# Reading side-chain swaps in an antibody against a HEPN domain protein

The target, a HEPN domain-containing protein from Bacillota (possibly one domain of it): MDIDPPKRWKLFKAELVFRMPQESRKKIKRLLRLGDEYMNSGEEELAEHCYHLSRRLAEEARAVHLLKKIEQRTR

The starting antibody Fv: VH: QVQLVQSGAEVKKPGSSVKVSCKASGGTSSKYSISWVRQAPGQGLEWMGGIVPILGKTNYAQKFQGRVTITADESTSTAYMELSSLRSEDTAVYYCARRERRKPIPGTNEYELKVIWGQGTTVTVSS VL: QSALTQPASVSASPGQSITISCTGTSSNDIGNHRVSWYQQHPGKAPKLLIFDDSNRASGVSHRFSGSKSGNTASLTISGLQAEDEADYYCASRGFYTKEVFGTGTKVTVL

Predicted structure:
């Protein structure tokens, strides 16, 4: 069973933002916004993935304020 | 609507493995997850792990890491949980559960969450 | 890994209201996690009642309501009926299917 093409694109977009050579806080915020967009469209698993990637970056960057924002959406 | 049918009860000896299947019918979405939850006799619910097919991700409870393997076959709409090195303490009913958040009602931000459970598979481990 | 804390049992007469608490621990905080409630009758699979702290699942009676304040979630059953006699579990959601279940509460209708 093939993954719906729009869902493959959404997953790829999230992974691209995570890997891009940008400042960590910018990536964290972009992943949060993307996660919220996916949650609002009913894509819960993709949204959770965005939030997870965002949390990994925030923990690595020790961005405590952003970690609190991420926790409000997930953990 | 989706229904989950699990494989039948099993009686196993300590040290062996069990593989429980969980077949979905009526499901057409790729935006779901499958979790495995067990319940020992007279005890509460215990999350073992799960799989998110669209992400290709599995997650396991630390307690079961190294003993549990969860897979999904999208072509047959069937998920599997295999537990190895069985002990008497693994005697339990094993459930699969499918979680799917539905699209919002048009013109609102309200969502439905559908969580469907299989009927359970009793695994008895005795010598 | 600690489970969420629930009272072992709660009993009341038909028509009364009961509230079941679900409290996080230091290692399993629930204040920043979405909480679900499940009902389980003897010999049956669990059934989702409440998700996202306070949202009723489709087809669930309005007699069931959920709330969360701080590190405690609550399930309230109003107008208690004989069919409500069951075990009730809270669960906090983590990433990638993870759920931390509460210890369970047996509701007895007197």
């Amino acid at each position: 069973m093939d993954i719906d093409p729009p869902k493959r694109w959404k997953l790829f977009k999230a992974e691209l933002v995570f890997r891009m050579p940008q400042e960590s806080r910018k990536k964290i915020k972009r992943l949060l916004r993307l996660g919220d967009e996916y949650m609002n469209s009913g894509e819960e698993e993709l949204a959770e993935h965005c939030y997870h990637l965002s949390r990994r970056l925030a923990e690595e960057a020790r961005a405590v304020h952003l970690l609190k924002k991420i926790e409000q959406r997930t953990r | 609507q989706v229904q989950l049918v699990q494989s039948g009860a099993e009686v196993k000896k300590p040290g062996s493995s069990v593989k429980v299947s969980c077949k979905a019918s009526g499901g057409t979405s790729s935006k779901y997850s499958i979790s495995w939850v067990r319940q020992a006799p007279g005890q509460g619910l215990e999350w073992m792990g799960g799989i998110v097919p669209i992400l290709g991700k599995t997650n396991y409870a630390q307690k079961f890491q190294g003993r549990v393997t969860i897979t999904a076959d999208e072509s047959t709409s069937t998920a599997y949980m295999e537990l190895s090195s069985l002990r008497s303490e693994d005697t339990a009913v094993y459930y699969c559960a499918r979680r799917e958040r539905r699209k919002p009602i048009p013109g609102t931000n309200e969502y439905e969450l559908k969580v469907i459970w299989g009927q359970g598979t009793t695994v008895t481990v005795s010598s | 890994q600690s489970a969420l804390t629930q009272p072992a049992s709660v009993s009341a007469s038909p028509g009364q209201s009961i509230t079941i608490s679900c409290t996080g621990t230091s290692s399993n905080d629930i204040g920043n996690h979405r909480v679900s409630w499940y009902q389980q009758h003897p010999g049956k699979a669990p059934k989702l009642l409440i998700f996202d702290d306070s949202n009723r699942a489709s087809g669930v009676s309005h007699r069931f309501s959920g709330s969360k304040s701080g590190n405690t979630a609550s399930l309230t059953i109003s107008g208690l009926q004989a069919e409500d006699e069951a075990d009730y579990y809270c669960a906090s959601r983590g990433f990638y299917t993870k759920e931390v279940f509460g210890t369970g509460t047996k509701v007895t209708v007197l």

The site is mostly helical. An acidic stretch of the target, Glu43, Glu44, Glu45 and Glu48, leads into a surface formed by His49, Tyr51, His52 and Arg55, with Lys7, Leu11 and Thr74 also contributing. At the start, the antibody's heavy chain (HC) lies mainly over the glutamates and toward Lys7, while the third loop of its light chain (LC) meets the histidines. Numbering runs sequentially along each chain.

All structures here come from models, and all effects on binding are predictions drawn from them, not measurements. Each mutant is compared with the parent, the best design up to that point.

## HC S30T, HC L55I and LC Y96V

Q: What happens when β-branched residues enter CDR-H1, CDR-H2 and CDR-L3 together?

A: Predicted affinity falls, and the parent stays. In the parent, HC Ser30 only grazes target Asp4 and Lys7, HC Leu55 rests against Leu11 and His49, and LC Tyr96 hydrogen-bonds to His49 and leans on His52. The mutant cannot be placed reliably. Valine has neither tyrosine's ring nor its hydroxyl, a plausible cause, but the three swaps cannot be separated.

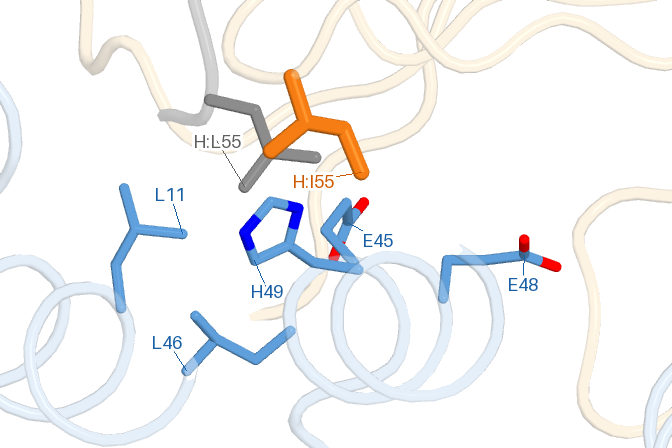
HC L55I beside target Leu11, Glu45, Leu46, Glu48 and His49, with the old side chain gray, the new one orange and the target's residues blue. The close-ups each come from a single predicted structure, whose polar contacts are dashed; the text goes by what most predictions agree on, which may be fewer bonds.

## HC S33T, LC A57P and LC F95W

Q: How does a larger ring in CDR-L3 fare alongside a threonine in CDR-H1 and a proline in CDR-L2?

A: The modelled interface improves, and this mutant becomes the parent. LC Trp95 keeps phenylalanine's packing against target Tyr51, His52, Arg55 and Thr74, and also reaches Glu48. HC Thr33 loses the backbone hydrogen bond that serine made to Glu45, while LC position 57 has no lasting contact either way.

Nearby, HC Arg102 gains a salt bridge to target Glu44 as HC Arg101 loses its own and bonds to the Gly42 backbone. The broader indole is an appealing explanation, though no swap is tested alone.

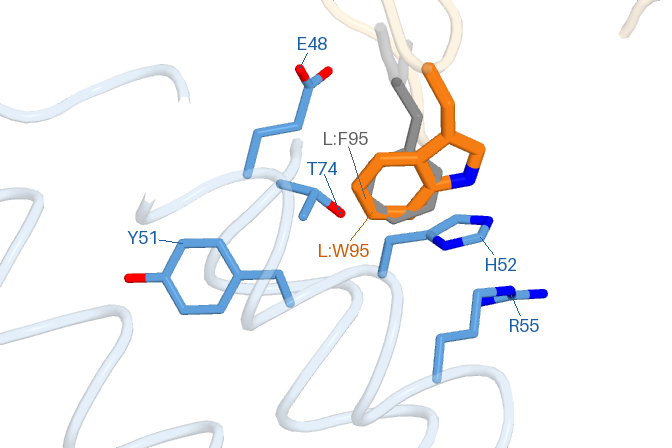
LC F95W among target Glu48, Tyr51, His52, Arg55 and Thr74.

## HC R102K and LC G94N

Q: Can lysine stand in for a CDR-H3 arginine while a CDR-L3 glycine becomes asparagine?

A: The pair is predicted to weaken binding greatly and is dropped. The parent's HC Arg102 forms a salt bridge with target Glu44, and LC Gly94 just brushes Glu48. No dependable bound structure emerges for the mutant. Lysine keeps the charge but lacks arginine's forked hydrogen-bonding group, and asparagine may crowd or reshape the loop beside LC Trp95. Either could be responsible.

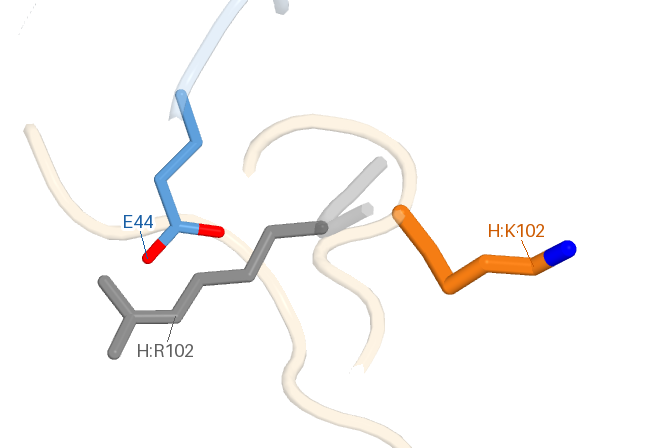
HC R102K near target Glu44, with the mutant overlaid on the parent's pose.

## HC I34L

Q: Does exchanging isoleucine for its isomer in CDR-H1 matter?

A: Predicted affinity is essentially unchanged, so the parent is retained. Neither residue makes sustained contact with the target. Their size and hydrophobicity are similar, which probably lets the loop accommodate both.

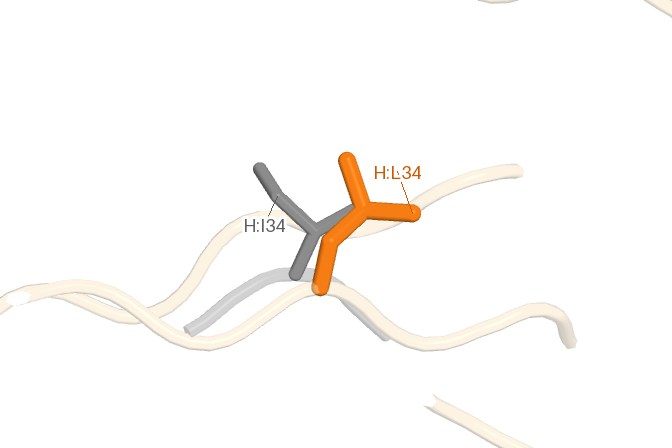
HC I34L, with no target residue near enough to draw.

## HC E110K

Q: What does reversing a charge in CDR-H3 do?

A: Predicted affinity rises, and the swap is carried forward. Neither glutamate nor lysine touches the target consistently, so direct contacts do not explain the gain. This loop faces the target's acidic stretch, however, and turning a negative charge positive may ease repulsion at a distance.

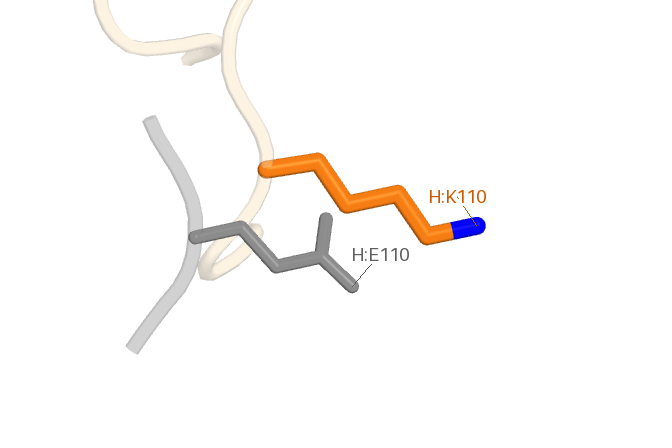
HC E110K, with no target residue within drawing range.

## HC R101K

Q: Is lysine alone an adequate substitute for this CDR-H3 arginine?

A: The modelled interface deteriorates sharply, and arginine stays. Although it lies near the like charge of target Lys7, the parent's HC Arg101 forms salt bridges with Glu43 and Glu45, hydrogen-bonds to the Gly42 backbone and lies against Glu44. With lysine, the binding position becomes uncertain. Since charge is preserved, the likely requirement is arginine's reach and its flat guanidinium group, which can serve several acceptors at once.

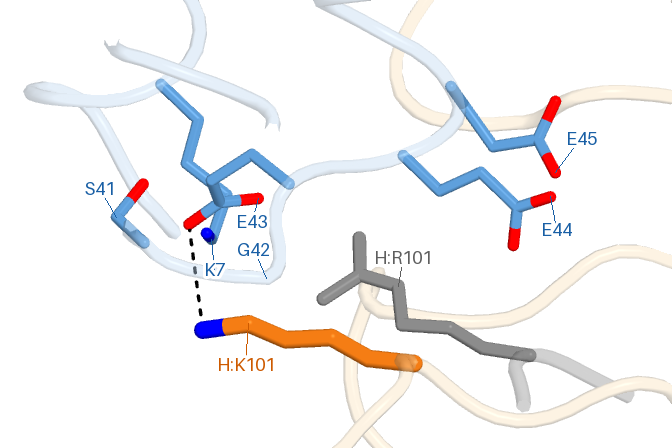
HC R101K with target Lys7, Ser41, Gly42, Glu43, Glu44 and Glu45.

## HC E112K and LC N28D

Q: What comes of making CDR-H3 more positive and CDR-L1 more negative?

A: Together the swaps are predicted to strengthen binding, giving a new parent. Neither position holds a steady target contact before or after, but HC Arg101 now also packs against target Glu43. A more positive CDR-H3 may again suit the glutamates, although the contribution of LC Asp28 is unknown.

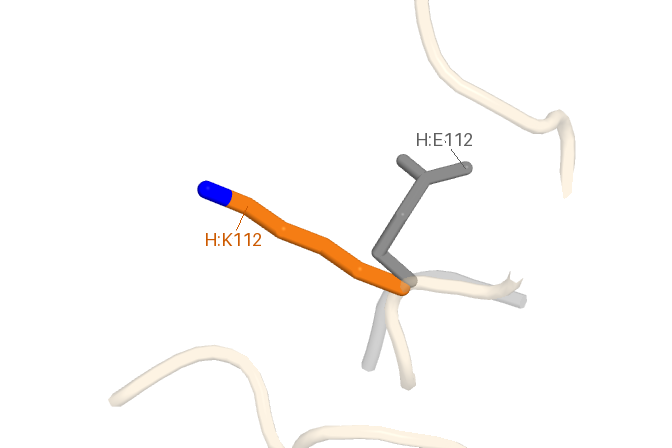
HC E112K, with no target residue close enough to appear.

## HC I51L, HC L55I and LC W95M

Q: How do two isomer swaps in CDR-H2 combine with a methionine in CDR-L3?

A: Predicted affinity falls steeply, and none is kept. LC Met95 still touches target Glu48, His52 and Thr74 but gives up Tyr51 and Arg55, suggesting that a slim chain cannot cover what the indole does. HC Ile55 keeps Leu46 and His49 but loses Glu45, and HC position 51 remains out of contact.

HC Arg101 also loses its salt bridge to target Glu45, and HC Arg102 its backbone hydrogen bond with Glu44. New packing by HC Lys31, Thr33 and Ile54 apparently does not compensate.

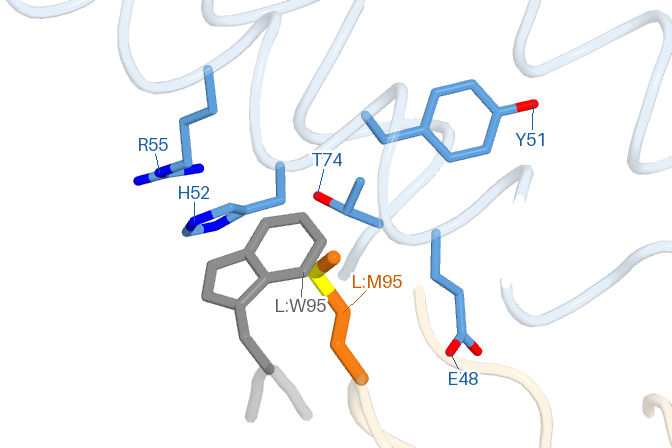
LC W95M against target Glu48, Tyr51, His52, Arg55 and Thr74.

## LC W95F and LC Y96R

Q: What if CDR-L3 returns to phenylalanine and takes an arginine next door?

A: The modelled interface deteriorates badly, leaving the parent in place. There, LC Tyr96 makes a backbone hydrogen bond with target Glu48, and both packs against and hydrogen-bonds to His49 and His52. The mutant has no trustworthy pose. Phenylalanine at LC 95 was compatible with the starting complex, so suspicion leans toward arginine, which may fit poorly against the histidines, though the smaller ring could also contribute.

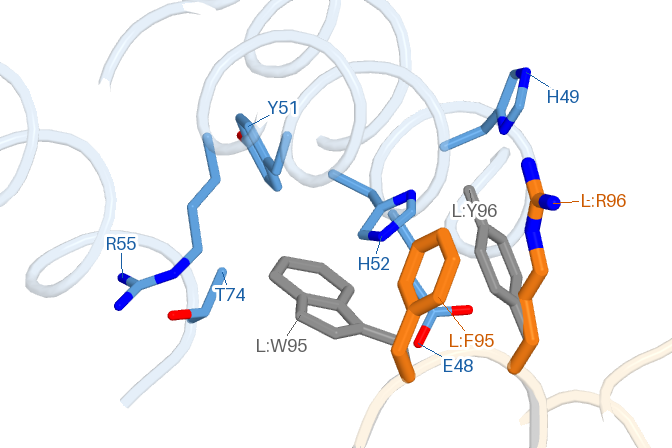
LC W95F and Y96R overlaid on the parent's pose, near target Glu48, His49, Tyr51, His52, Arg55 and Thr74.

## HC R102Y, LC W95L and LC Y96S

Q: Can CDR-H3 gain an aromatic residue while CDR-L3 gives up two?

A: This combination is predicted to weaken binding severely and is discarded. The model cannot settle on a complex. HC Tyr102 has no charge to pair with target Glu44, LC Leu95 offers less surface to Tyr51 and Arg55, and LC Ser96 is probably too short to replace tyrosine at the histidines. The individual costs remain unresolved.

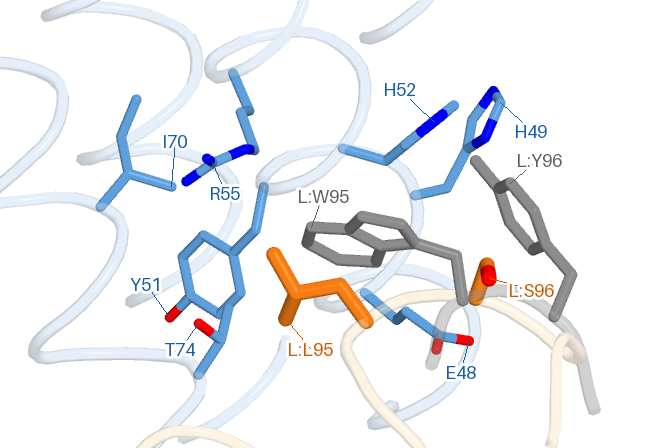
LC W95L and Y96S on the parent's pose, with target Glu48, His49, Tyr51, His52, Arg55, Ile70 and Thr74.

## HC L55A and LC Y96L

Q: Will smaller nonpolar side chains serve in CDR-H2 and CDR-L3?

A: There is a large fall in predicted affinity, so the parent stands. Its HC Leu55 nestles against target Glu45, Leu46 and His49, and its LC Tyr96 meets His49 too. Alanine shortens the first, and leucine removes the ring and hydroxyl of the second. Losing both supports around His49 could explain why no convincing complex is found.

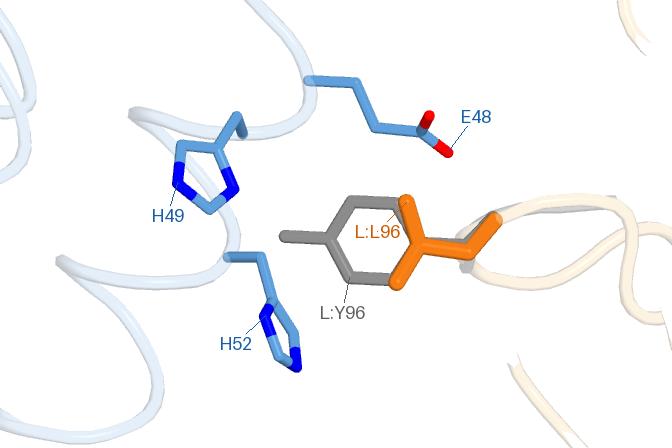
LC Y96L superimposed on the parent's pose beside target Glu48, His49 and His52.

## HC I51D, HC G56V and LC Y96H

Q: What follows from aspartate and valine in CDR-H2, with histidine in CDR-L3?

A: The modelled interface deteriorates greatly, and the mutant is set aside. Its placement on the target is unclear. LC His96 is aromatic and polar, but may be too short for tyrosine's bonds to target His49 and His52. HC Ile51 and Gly56 have no steady target contacts in the parent, yet a charge at the first or bulk at the second could distort the loop carrying HC Leu55.

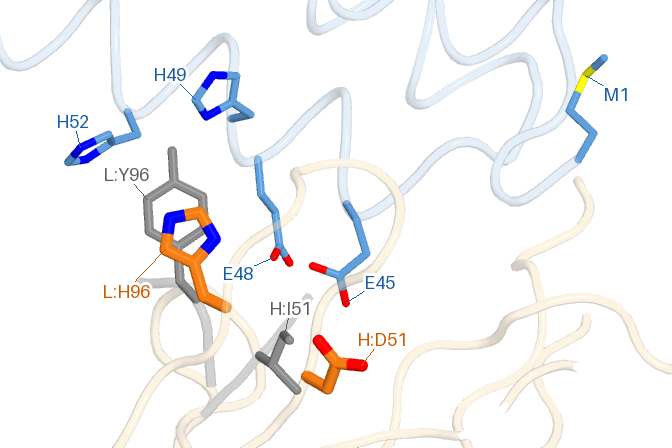
LC Y96H and HC I51D with target Met1, Glu45, Glu48, His49 and His52.

## LC W95R and LC Y96R

Q: With an acidic stretch on the target, how do two arginines in CDR-L3 perform?

A: Predicted affinity falls a long way, and both swaps are rejected. No reliable arrangement is obtained. The parent's rings lie mainly against target His49, Tyr51, His52 and Arg55, so the swaps remove aromatic packing and may add repulsion from Arg55. Any benefit of positive charge seems to depend on its location.

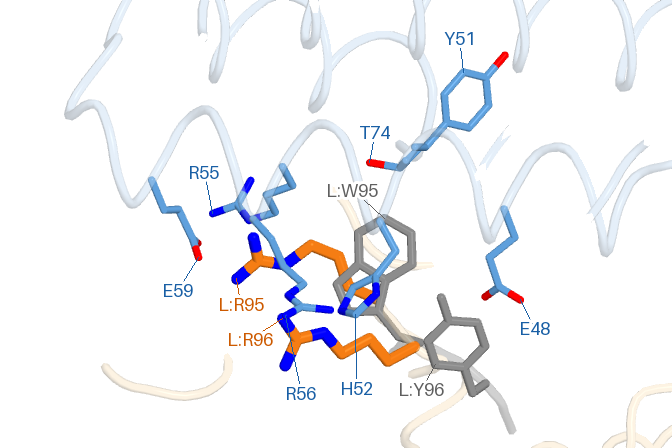
LC W95R and Y96R laid over the parent's pose, with target Glu48, Tyr51, His52, Arg55, Arg56, Glu59 and Thr74.

## LC W95F and LC E99Y

Q: What happens when phenylalanine returns to CDR-L3, this time with a glutamate changed to tyrosine?

A: These swaps are predicted to weaken binding substantially, and the parent holds. The mutant cannot be positioned with confidence. Phenylalanine offers target Glu48, Tyr51 and His52 less surface than tryptophan, but it docked in the starting design, so size alone is an incomplete explanation. LC Glu99 has no regular target contact and may instead help shape the loop.

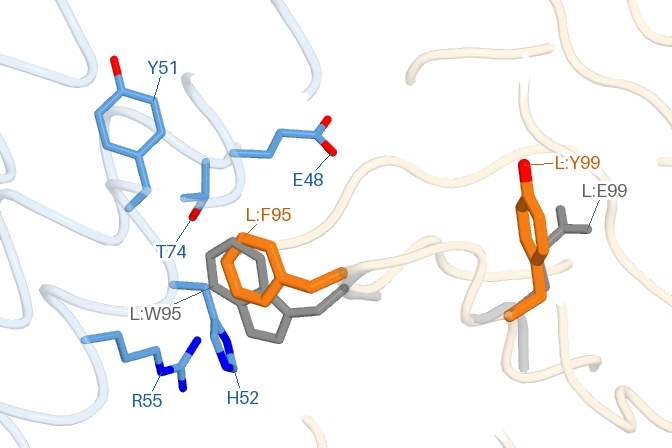
LC W95F and E99Y, shown with target Glu48, Tyr51, His52, Arg55 and Thr74.

## HC I51L, LC G31H and LC Y96F

Q: How does removing a hydroxyl from CDR-L3 play out with leucine in CDR-H2 and histidine in CDR-L1?

A: The modelled interface deteriorates markedly, and the swaps are not adopted. LC Phe96 keeps the backbone bond with target Glu48 and packs against the histidines, but no longer hydrogen-bonds to them. LC His31 packs against and hydrogen-bonds to Arg75, which glycine scarcely reached. HC position 51 still makes no steady contact.

The antibody also shifts: HC Leu55 leaves target Glu45 and Leu46, and HC Arg101 releases Gly42. The missing hydroxyl or the new histidine could drive this, and the added contacts at the edge do not appear to make up for it.

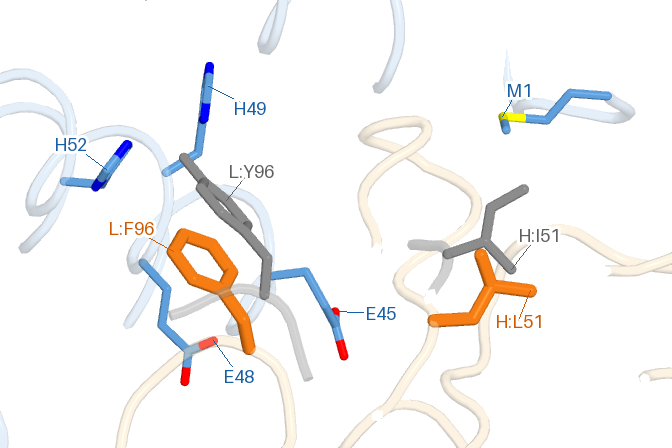
LC Y96F and HC I51L with target Met1, Glu45, Glu48, His49 and His52.

## The best design and what the target wants

The best design carries HC S33T, E110K and E112K with LC N28D, A57P and F95W. Its interface is confidently modelled, and its predicted affinity is far above that of the start.

Its sequence: VH: QVQLVQSGAEVKKPGSSVKVSCKASGGTSSKYTISWVRQAPGQGLEWMGGIVPILGKTNYAQKFQGRVTITADESTSTAYMELSSLRSEDTAVYYCARRERRKPIPGTNKYKLKVIWGQGTTVTVSS VL: QSALTQPASVSASPGQSITISCTGTSSDDIGNHRVSWYQQHPGKAPKLLIFDDSNRPSGVSHRFSGSKSGNTASLTISGLQAEDEADYYCASRGWYTKEVFGTGTKVTVL

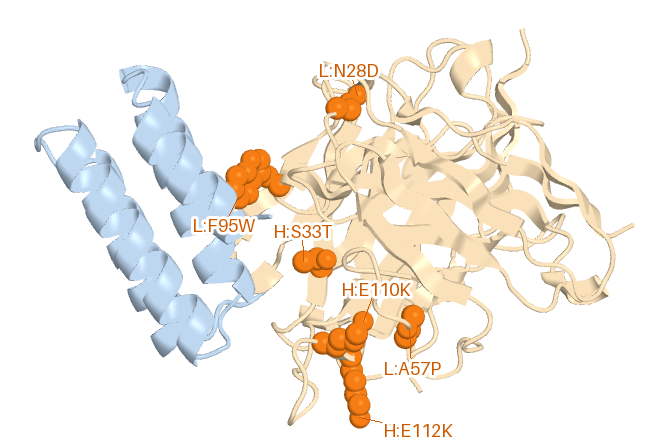
The whole final complex, with the target pale blue, the binder pale orange and the side chains that differ from the start as orange spheres.

At the target's Gly42 to Glu45 stretch, the predictions favor arginines at HC 101 and 102, with the clearest evidence at 101, where lysine alone is very costly. They also favor lysine over glutamate at HC 110, and perhaps 112, even without direct contact. Beside these, hydrophobic HC Val52, Ile54 and Leu55 cover target Glu45 and its surroundings, including Lys7, Leu46 and His49.

On the neighboring helical surface, the predictions favor large aromatics: tryptophan at LC 95 to span target Glu48, Tyr51, His52, Arg55 and Thr74, and tyrosine at LC 96 to combine packing with hydrogen bonds to His49 and His52. They argue against shrinking either ring, putting arginine in its place or replacing HC Leu55, though those swaps are only seen in combination with others. Overall, they favor positive charge near the glutamates and broad rings against the histidines.